Mutations in a minibinder modelled against excisionase

A loop methionine marks the site studied here on excisionase from Enterobacteriaceae, lying just beyond a helix that ends in a run of charged residues. The binder was an 89-residue miniprotein. Nothing was measured in a laboratory: all structures were computed, and each effect was judged from the predicted interface.

Target sequence: MQEVIQLAPNEWVCESVLITVTGLKPGTILRARKECWMVGREYIHVSPDGNPKPSSECMYNRKAVDAWVASLRNKQPG

Starting binder sequence: SLSRREYRRLERRIRRAERRAERRGLAKVGGNVLSDIEGNLSNPIDFRYFKSYDSILRRLREMYEYYRERYPNIAEVVRDLIEVVEELQ

The two are predicted to dock like this:
């Protein structure tokens, strides 16, 4: 638990915050959206007009992304 | 892994299924993403990152299970895509 950090693993954070707290690079995040993540689970599209498009900016569920990273530890070779 | 020819055939069959889904009013396609009449968006339908039919099917089945209760019309399109890929194996 990270009570000192105001970036609590609760709701949605922008990509720059996600990179900072997880260490994931933008290319990894892009590939994860395409290969592993689900819209509405790890990320959503957001738009000020309330009608996001596929090209709209993404926000990320920090808790869901952390869970995904943790799941990869269980798939280590050997 | 899949050859360039196999990816081209897969893409053509996927696009055909998507056009059928549009005619049926289930979803529209834009930027490799399905959207239903309520404006919900799917994940990208983009298989260039997958090296086998098995991995593509695994992804599509995961999508189907996620959308089945959340966005049923999108899920139906995903189910049709699964059938297309199964035919190509």

In the starting model, the binder's second helix laid Glu62, Met63 and Tyr66 against target Met38, while its Arg59 hydrogen-bonded to the target backbone from Arg33 to Trp37. Binder loop residues Asp46, Tyr49 and Phe50 met target Lys34 and Glu35. Each mutant was made from the running best and compared with it.

Mutant 1 carried threonine in place of Asn43, leucine in place of Glu62 and leucine in place of Met63, and its predicted affinity was higher. All three original residues had touched target Met38. Leu63 still did, whereas Leu62 rested on Cys36 and Thr43 grazed Val39. Binder Tyr49 gained a hydrogen bond to Glu35, Phe50 lost its contact there, and Arg59 left Cys36 while settling against Lys34. Removing a charge beside sulfur-containing side chains may have helped, but no mutation could be credited alone. All three were carried forward.

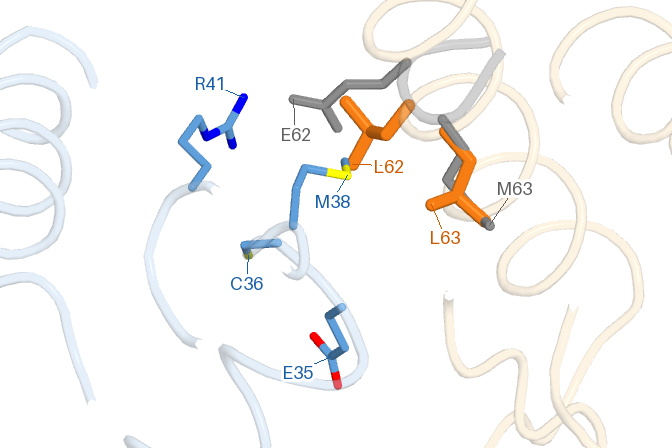
Leucines in place of Glu62 and Met63 near target Glu35, Cys36, Met38 and Arg41, with old side chains gray, new ones orange and target residues blue. The close-ups each come from a single predicted structure, whose polar contacts are dashed; the text counts only contacts that most of the models share.

Mutant 2 had leucine in place of Val33, in the binder's second strand, and predicted affinity was essentially unchanged. Both side chains lay against target Pro54, so the extra carbon seemed to add little. Valine stayed.

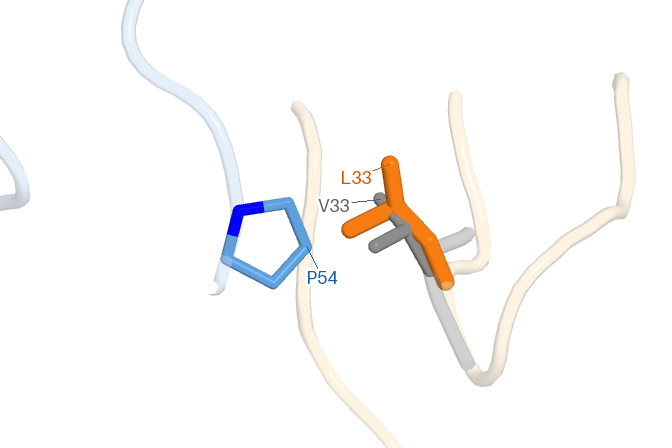
Leucine in place of Val33, beside target Pro54.

With isoleucine in place of Thr43, mutant 3 showed a large predicted loss. This loop threonine had only brushed target Val39, and the mutant could not be placed reliably on the target. Isoleucine replaces a hydroxyl with an ethyl group, so the position may need a small or polar side chain.

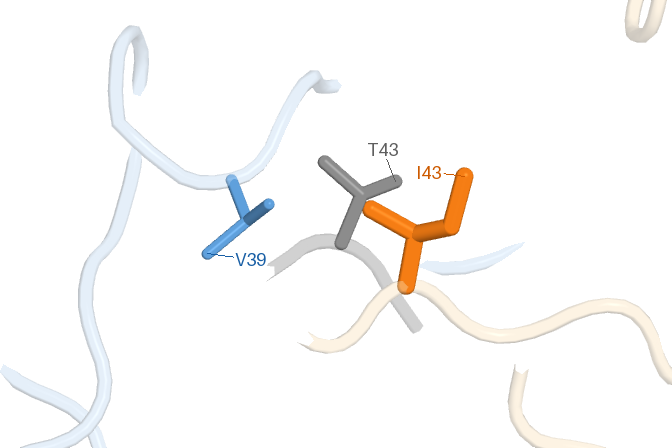
Isoleucine in place of Thr43, beside target Val39.

Mutant 4 combined threonine in place of Arg59, glutamate in place of Leu62 and phenylalanine in place of Tyr67, and came out far behind in the prediction. No dependable complex emerged. Leu62 had touched target Cys36 and Tyr67 had skimmed Val39, but Arg59 had hydrogen-bonded to the backbone of Arg33, Lys34, Glu35 and Trp37. Arginine suits the exposed carbonyls at the end of a helix, and threonine is too short to reach as far, making this the likeliest cause, though it was not isolated.

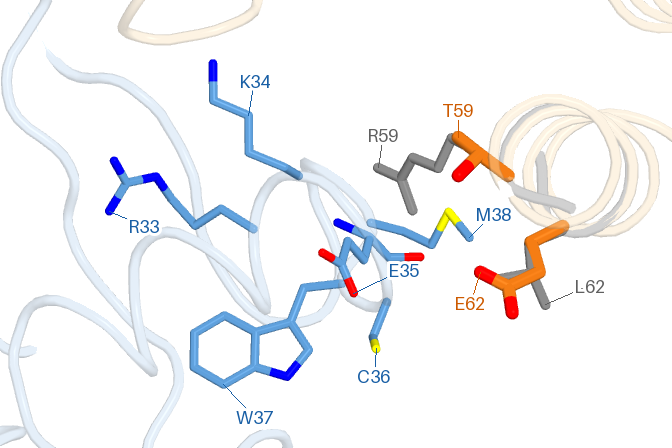
Threonine in place of Arg59 and glutamate in place of Leu62, overlaid on the earlier pose with target Arg33 through Met38.

In mutant 5, tryptophan in place of Tyr49 was predicted to boost binding. Tyrosine had leaned on target Lys34 and Glu35 and hydrogen-bonded to the latter. Tryptophan preserved these interactions and extended along the helix to Leu30 and Arg31, while binder Phe50 regained Glu35. The broader ring probably covered more of the leucine and the nonpolar stems of the charged residues while still offering a hydrogen-bond donor. This became the running best.

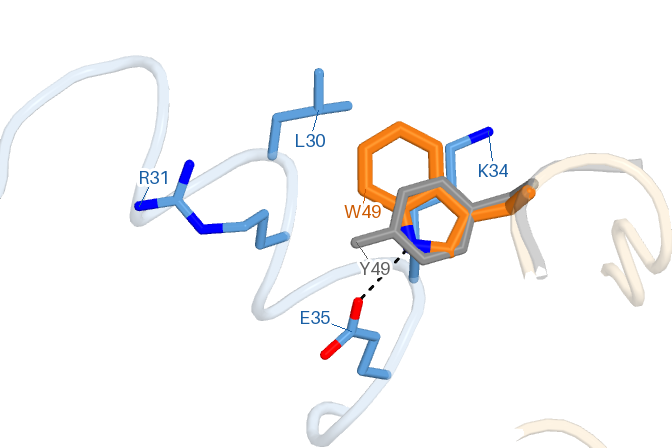
Tryptophan in place of Tyr49, with target Leu30, Arg31, Lys34 and Glu35.

Mutant 6 introduced phenylalanine in place of Leu62, and predicted affinity decreased sharply. In the running best, this helix leucine made only glancing contact with target Glu35, Cys36 and Met38. The mutant had no trustworthy placement, suggesting that a rigid ring did not fit the space.

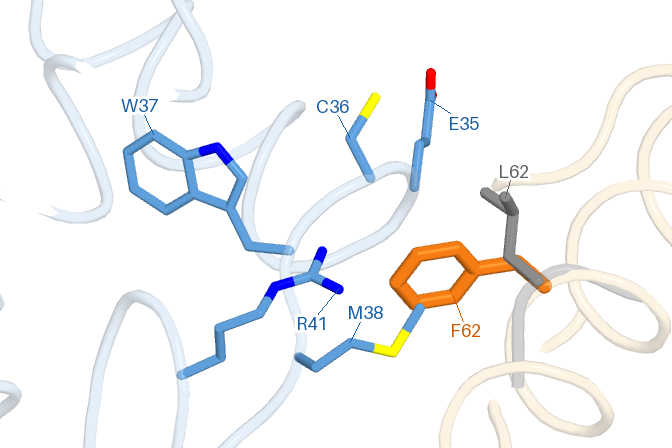
Phenylalanine in place of Leu62, overlaid on the earlier pose with target Glu35, Cys36, Trp37, Met38 and Arg41.

Mutant 7, with lysine in place of Pro44 and phenylalanine in place of Leu62, had much lower predicted affinity. Pro44 had sat against target Val39, and the new complex was too uncertain to interpret. Lysine might loosen the binder loop, but Phe62 alone had already produced a large loss, so the effect of lysine remained unknown.

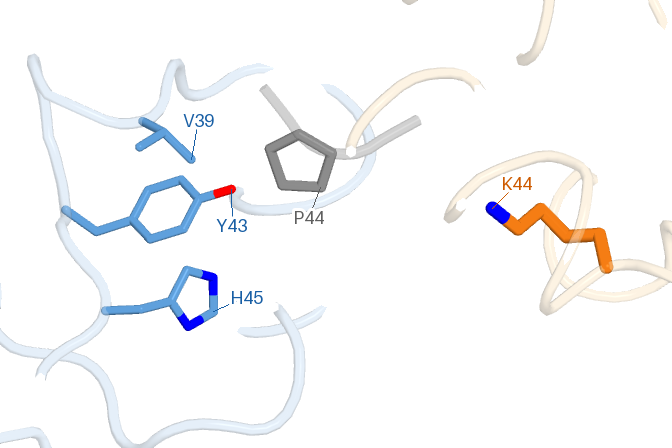
Lysine in place of Pro44, overlaid on the earlier pose with target Val39, Tyr43 and His45.

Mutant 8 had asparagine in place of Ser42, asparagine in place of Asp46 and isoleucine in place of Phe50, and the predicted loss was large. These loop positions had supplied a faint contact with target Val39, a salt bridge to Lys34 and a ring against Glu35, respectively. The prediction settled on no clear arrangement. Losing the charge or the ring could have mattered, but the mutations could not be separated.

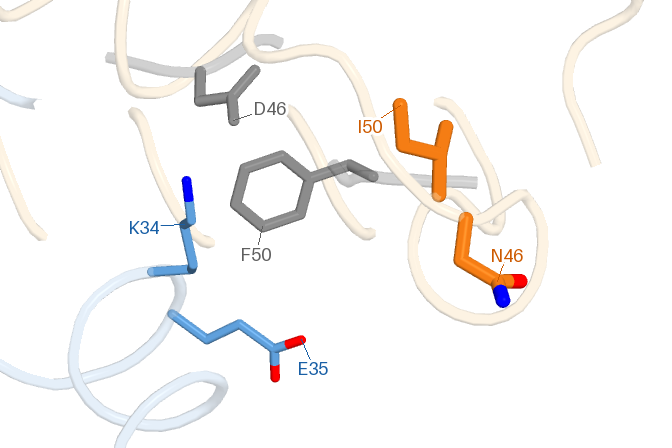
Isoleucine in place of Phe50 and asparagine in place of Asp46, overlaid on the earlier pose with target Lys34 and Glu35.

Tryptophan in place of Asp46, in mutant 9, was predicted to diminish binding. The salt bridge to target Lys34 disappeared, and the tryptophan found no lasting partner. Binder Asn40 picked up Met38 and Val39, including a backbone hydrogen bond to the latter, but Val33 left Pro54 and Trp49 no longer lay against Glu35. A charge complementary to the lysine appeared more useful here than bulk.

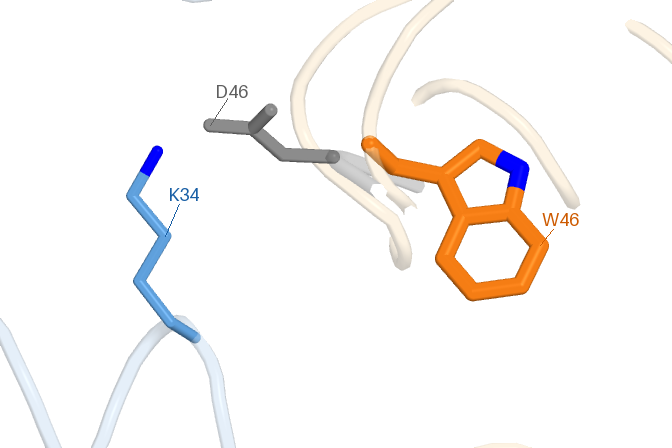
Tryptophan in place of Asp46, near target Lys34.

For mutant 10, with tyrosine in place of Ser42, predicted affinity was far lower. The serine had scarcely reached target Val39, and the mutant could not be positioned with any certainty. The contacts did not explain this, although a bulky ring might have disturbed the binder's own loop.

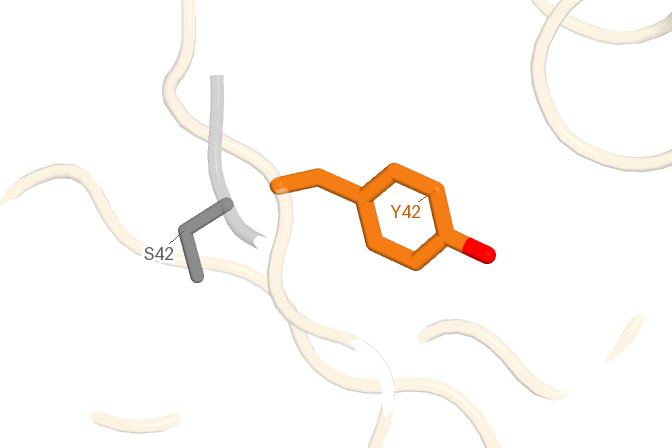
Tyrosine in place of Ser42, overlaid on the earlier pose, with no target residue near enough to draw.

Mutant 11 carried methionine in place of Leu62 and came out about level in the prediction. Methionine made fuller contact with target Cys36 and Met38 than leucine had, without evident benefit. Its flexible chain presumably adapted to a space that phenylalanine could not. Leucine was retained.

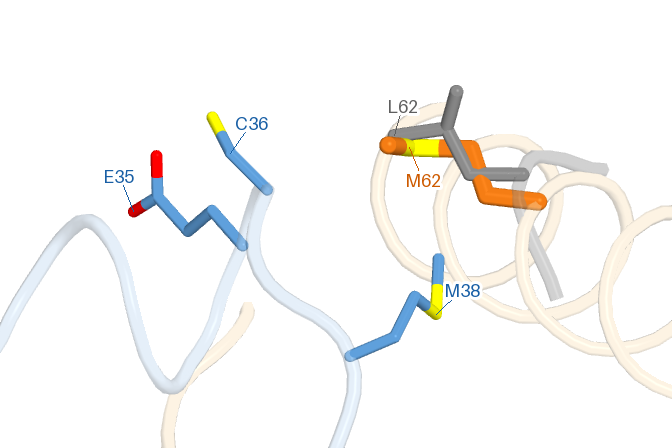
Methionine in place of Leu62, with target Glu35, Cys36 and Met38.

Mutant 12 brought together alanine in place of Val33, tryptophan in place of Phe50 and leucine in place of Arg59, and predicted affinity decreased greatly. No reliable model of the complex was obtained. Val33 had touched target Pro54 and Phe50 had touched Glu35. Leucine's side chain cannot donate the hydrogen bonds that Arg59 made to the target backbone, which again pointed to the arginine without singling it out.

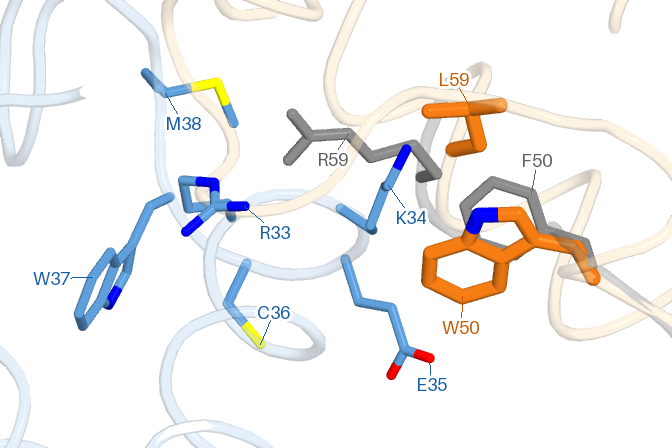
Leucine in place of Arg59 and tryptophan in place of Phe50, overlaid on the earlier pose with target Arg33 through Met38.

Mutant 13, with threonine in place of Leu41 and methionine in place of Leu63, gave a predicted gain. Neither residue at loop position 41 held a persistent target contact, and the restored Met63 met target Met38 as leucine had. The differences lay elsewhere: binder Thr43 now nestled against Met38 and Val39 and hydrogen-bonded to the Val39 backbone, while Val33 left Pro54. The loop may have seated more closely, through either mutation or both. The pair entered the running best.

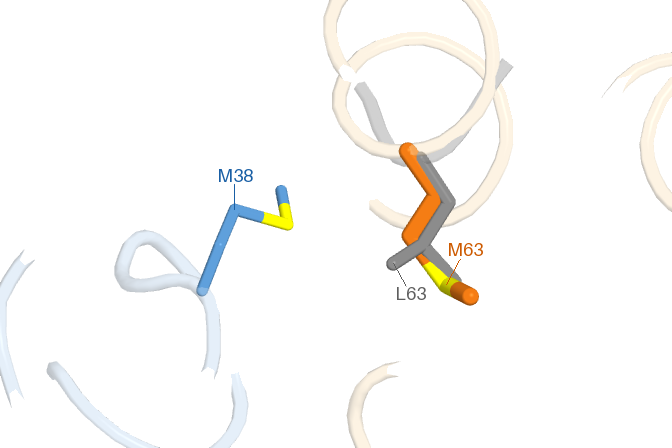
Methionine in place of Leu63, beside target Met38.

With aspartate in place of Trp49, mutant 14 had lower predicted affinity. Aspartate formed a salt bridge with target Lys34 but gave up Leu30, Arg31 and Glu35. Binder Asp46 lost its own bridge to that lysine, and Pro44 lost a contact with Pro54. The mutation thus seemed merely to relocate a salt bridge while sacrificing the ring's broad coverage.

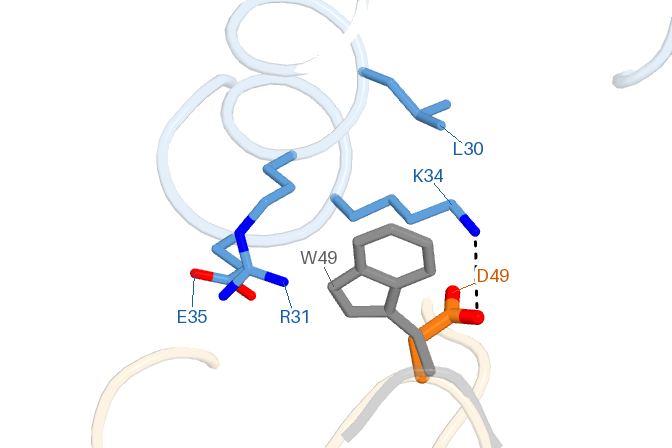
Aspartate in place of Trp49, with target Leu30, Arg31, Lys34 and Glu35.

Mutant 15 had valine in place of Leu62, glutamine in place of Met63 and aspartate in place of Tyr66, and came out far behind in the prediction. Its position on the target was unresolved. These helix residues had flanked target Met38, Leu62 only loosely, with Tyr66 also against Arg41. Shorter or more polar side chains probably left the methionine poorly covered, though their individual effects were unknown.

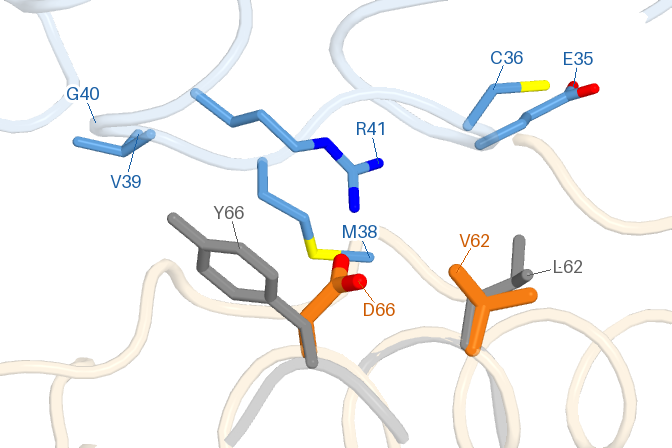
Aspartate in place of Tyr66 and valine in place of Leu62, overlaid on the earlier pose with target Glu35, Cys36 and Met38 through Arg41.

In mutant 16, methionine in place of Pro44 and isoleucine in place of Tyr67 were predicted to diminish binding severely. Pro44 had rested on target Pro54, Tyr67 had no consistent target partner, and the mutant yielded no credible complex. Proline's rigidity or tyrosine's role within the binder might have mattered, but the contacts could not distinguish them.

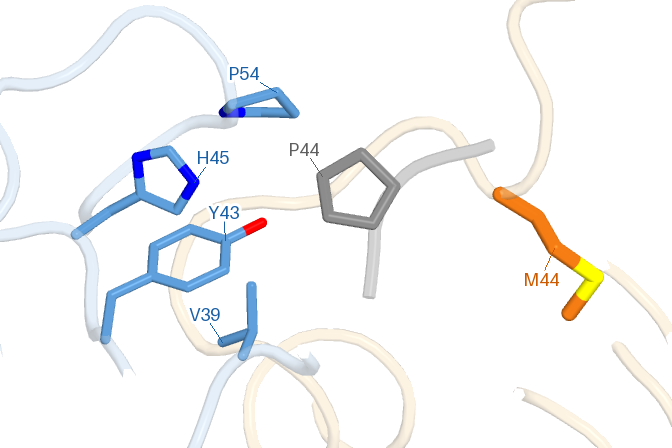
Methionine in place of Pro44, overlaid on the earlier pose with target Val39, Tyr43, His45 and Pro54.

Mutant 17 combined tyrosine in place of Phe50, valine in place of Met63 and phenylalanine in place of Tyr67, for a large predicted loss. The ring at position 50 moved from target Glu35 to Lys34, hydrogen-bonding to its backbone. Val63 still touched Met38, and Phe67 remained unengaged. Binder Val33 regained Pro54, but Thr43 lost its hold on Met38 and Val39, hydrogen bond included. That release may explain the result, whichever mutation caused it.

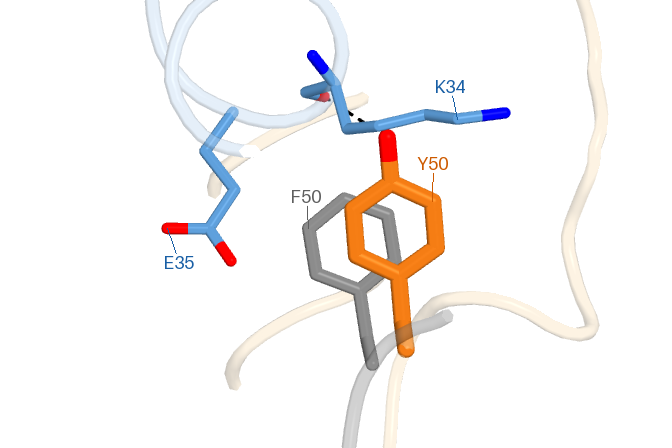
Tyrosine in place of Phe50, with target Lys34 and Glu35.

Mutant 18 carried phenylalanine in place of Leu62 and leucine in place of Met63, and predicted affinity was much lower. Both original residues had bordered target Met38, and the mutant could not be modelled reliably in the site. Leu63 had been accommodated earlier, whereas Phe62 accompanied a large loss wherever it appeared, so the ring was the probable cause.

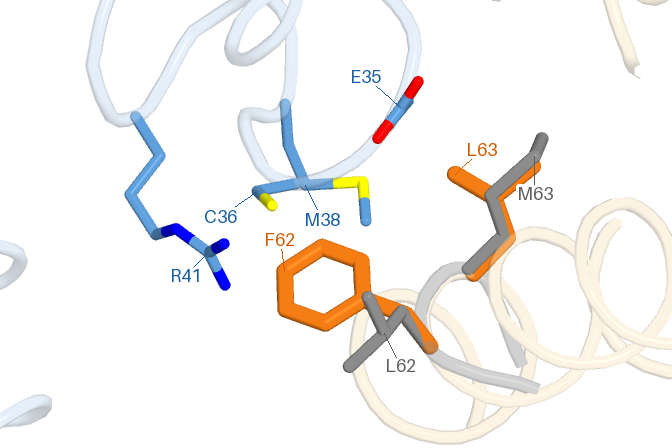
Phenylalanine in place of Leu62 and leucine in place of Met63, overlaid on the earlier pose with target Glu35, Cys36, Met38 and Arg41.

The best design overall was mutant 13, which differed from the start by Thr41, Thr43, Trp49 and Leu62. It came out far ahead of the start in the prediction, with a confidently modelled interface.

Final binder sequence: SLSRREYRRLERRIRRAERRAERRGLAKVGGNVLSDIEGNTSTPIDFRWFKSYDSILRRLRLMYEYYRERYPNIAEVVRDLIEVVEELQ

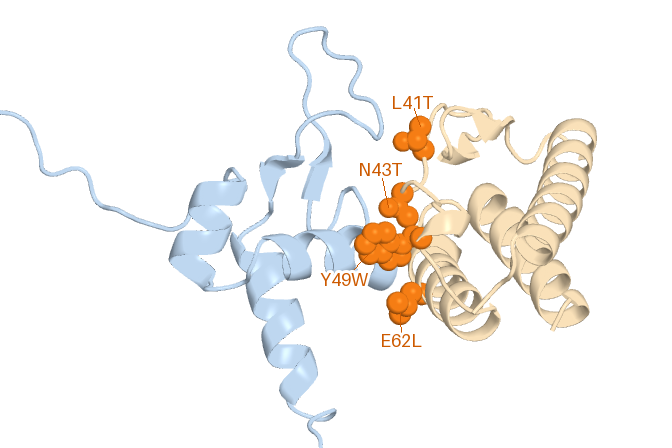
The final complex, with the target pale blue, the binder pale orange and side chains that differ from the start as orange spheres.

Along the target helix, the predictions favored a broad aromatic hydrogen-bond donor at binder position 49, spanning Leu30, Arg31, Lys34 and Glu35, with aspartate at 46 pairing with Lys34. Around target Met38, they favored a small polar threonine at 43 bonding to the Val39 backbone, and leucine or methionine at 62. On evidence from combined mutations only, they also favored Arg59 against the backbone at the helix end, Phe50 on Glu35, Pro44 near Pro54, and Met63 and Tyr66 covering Met38. They argued against rings at binder positions 42, 46 and 62, isoleucine at 43, and trading the ring at 49 for an acid.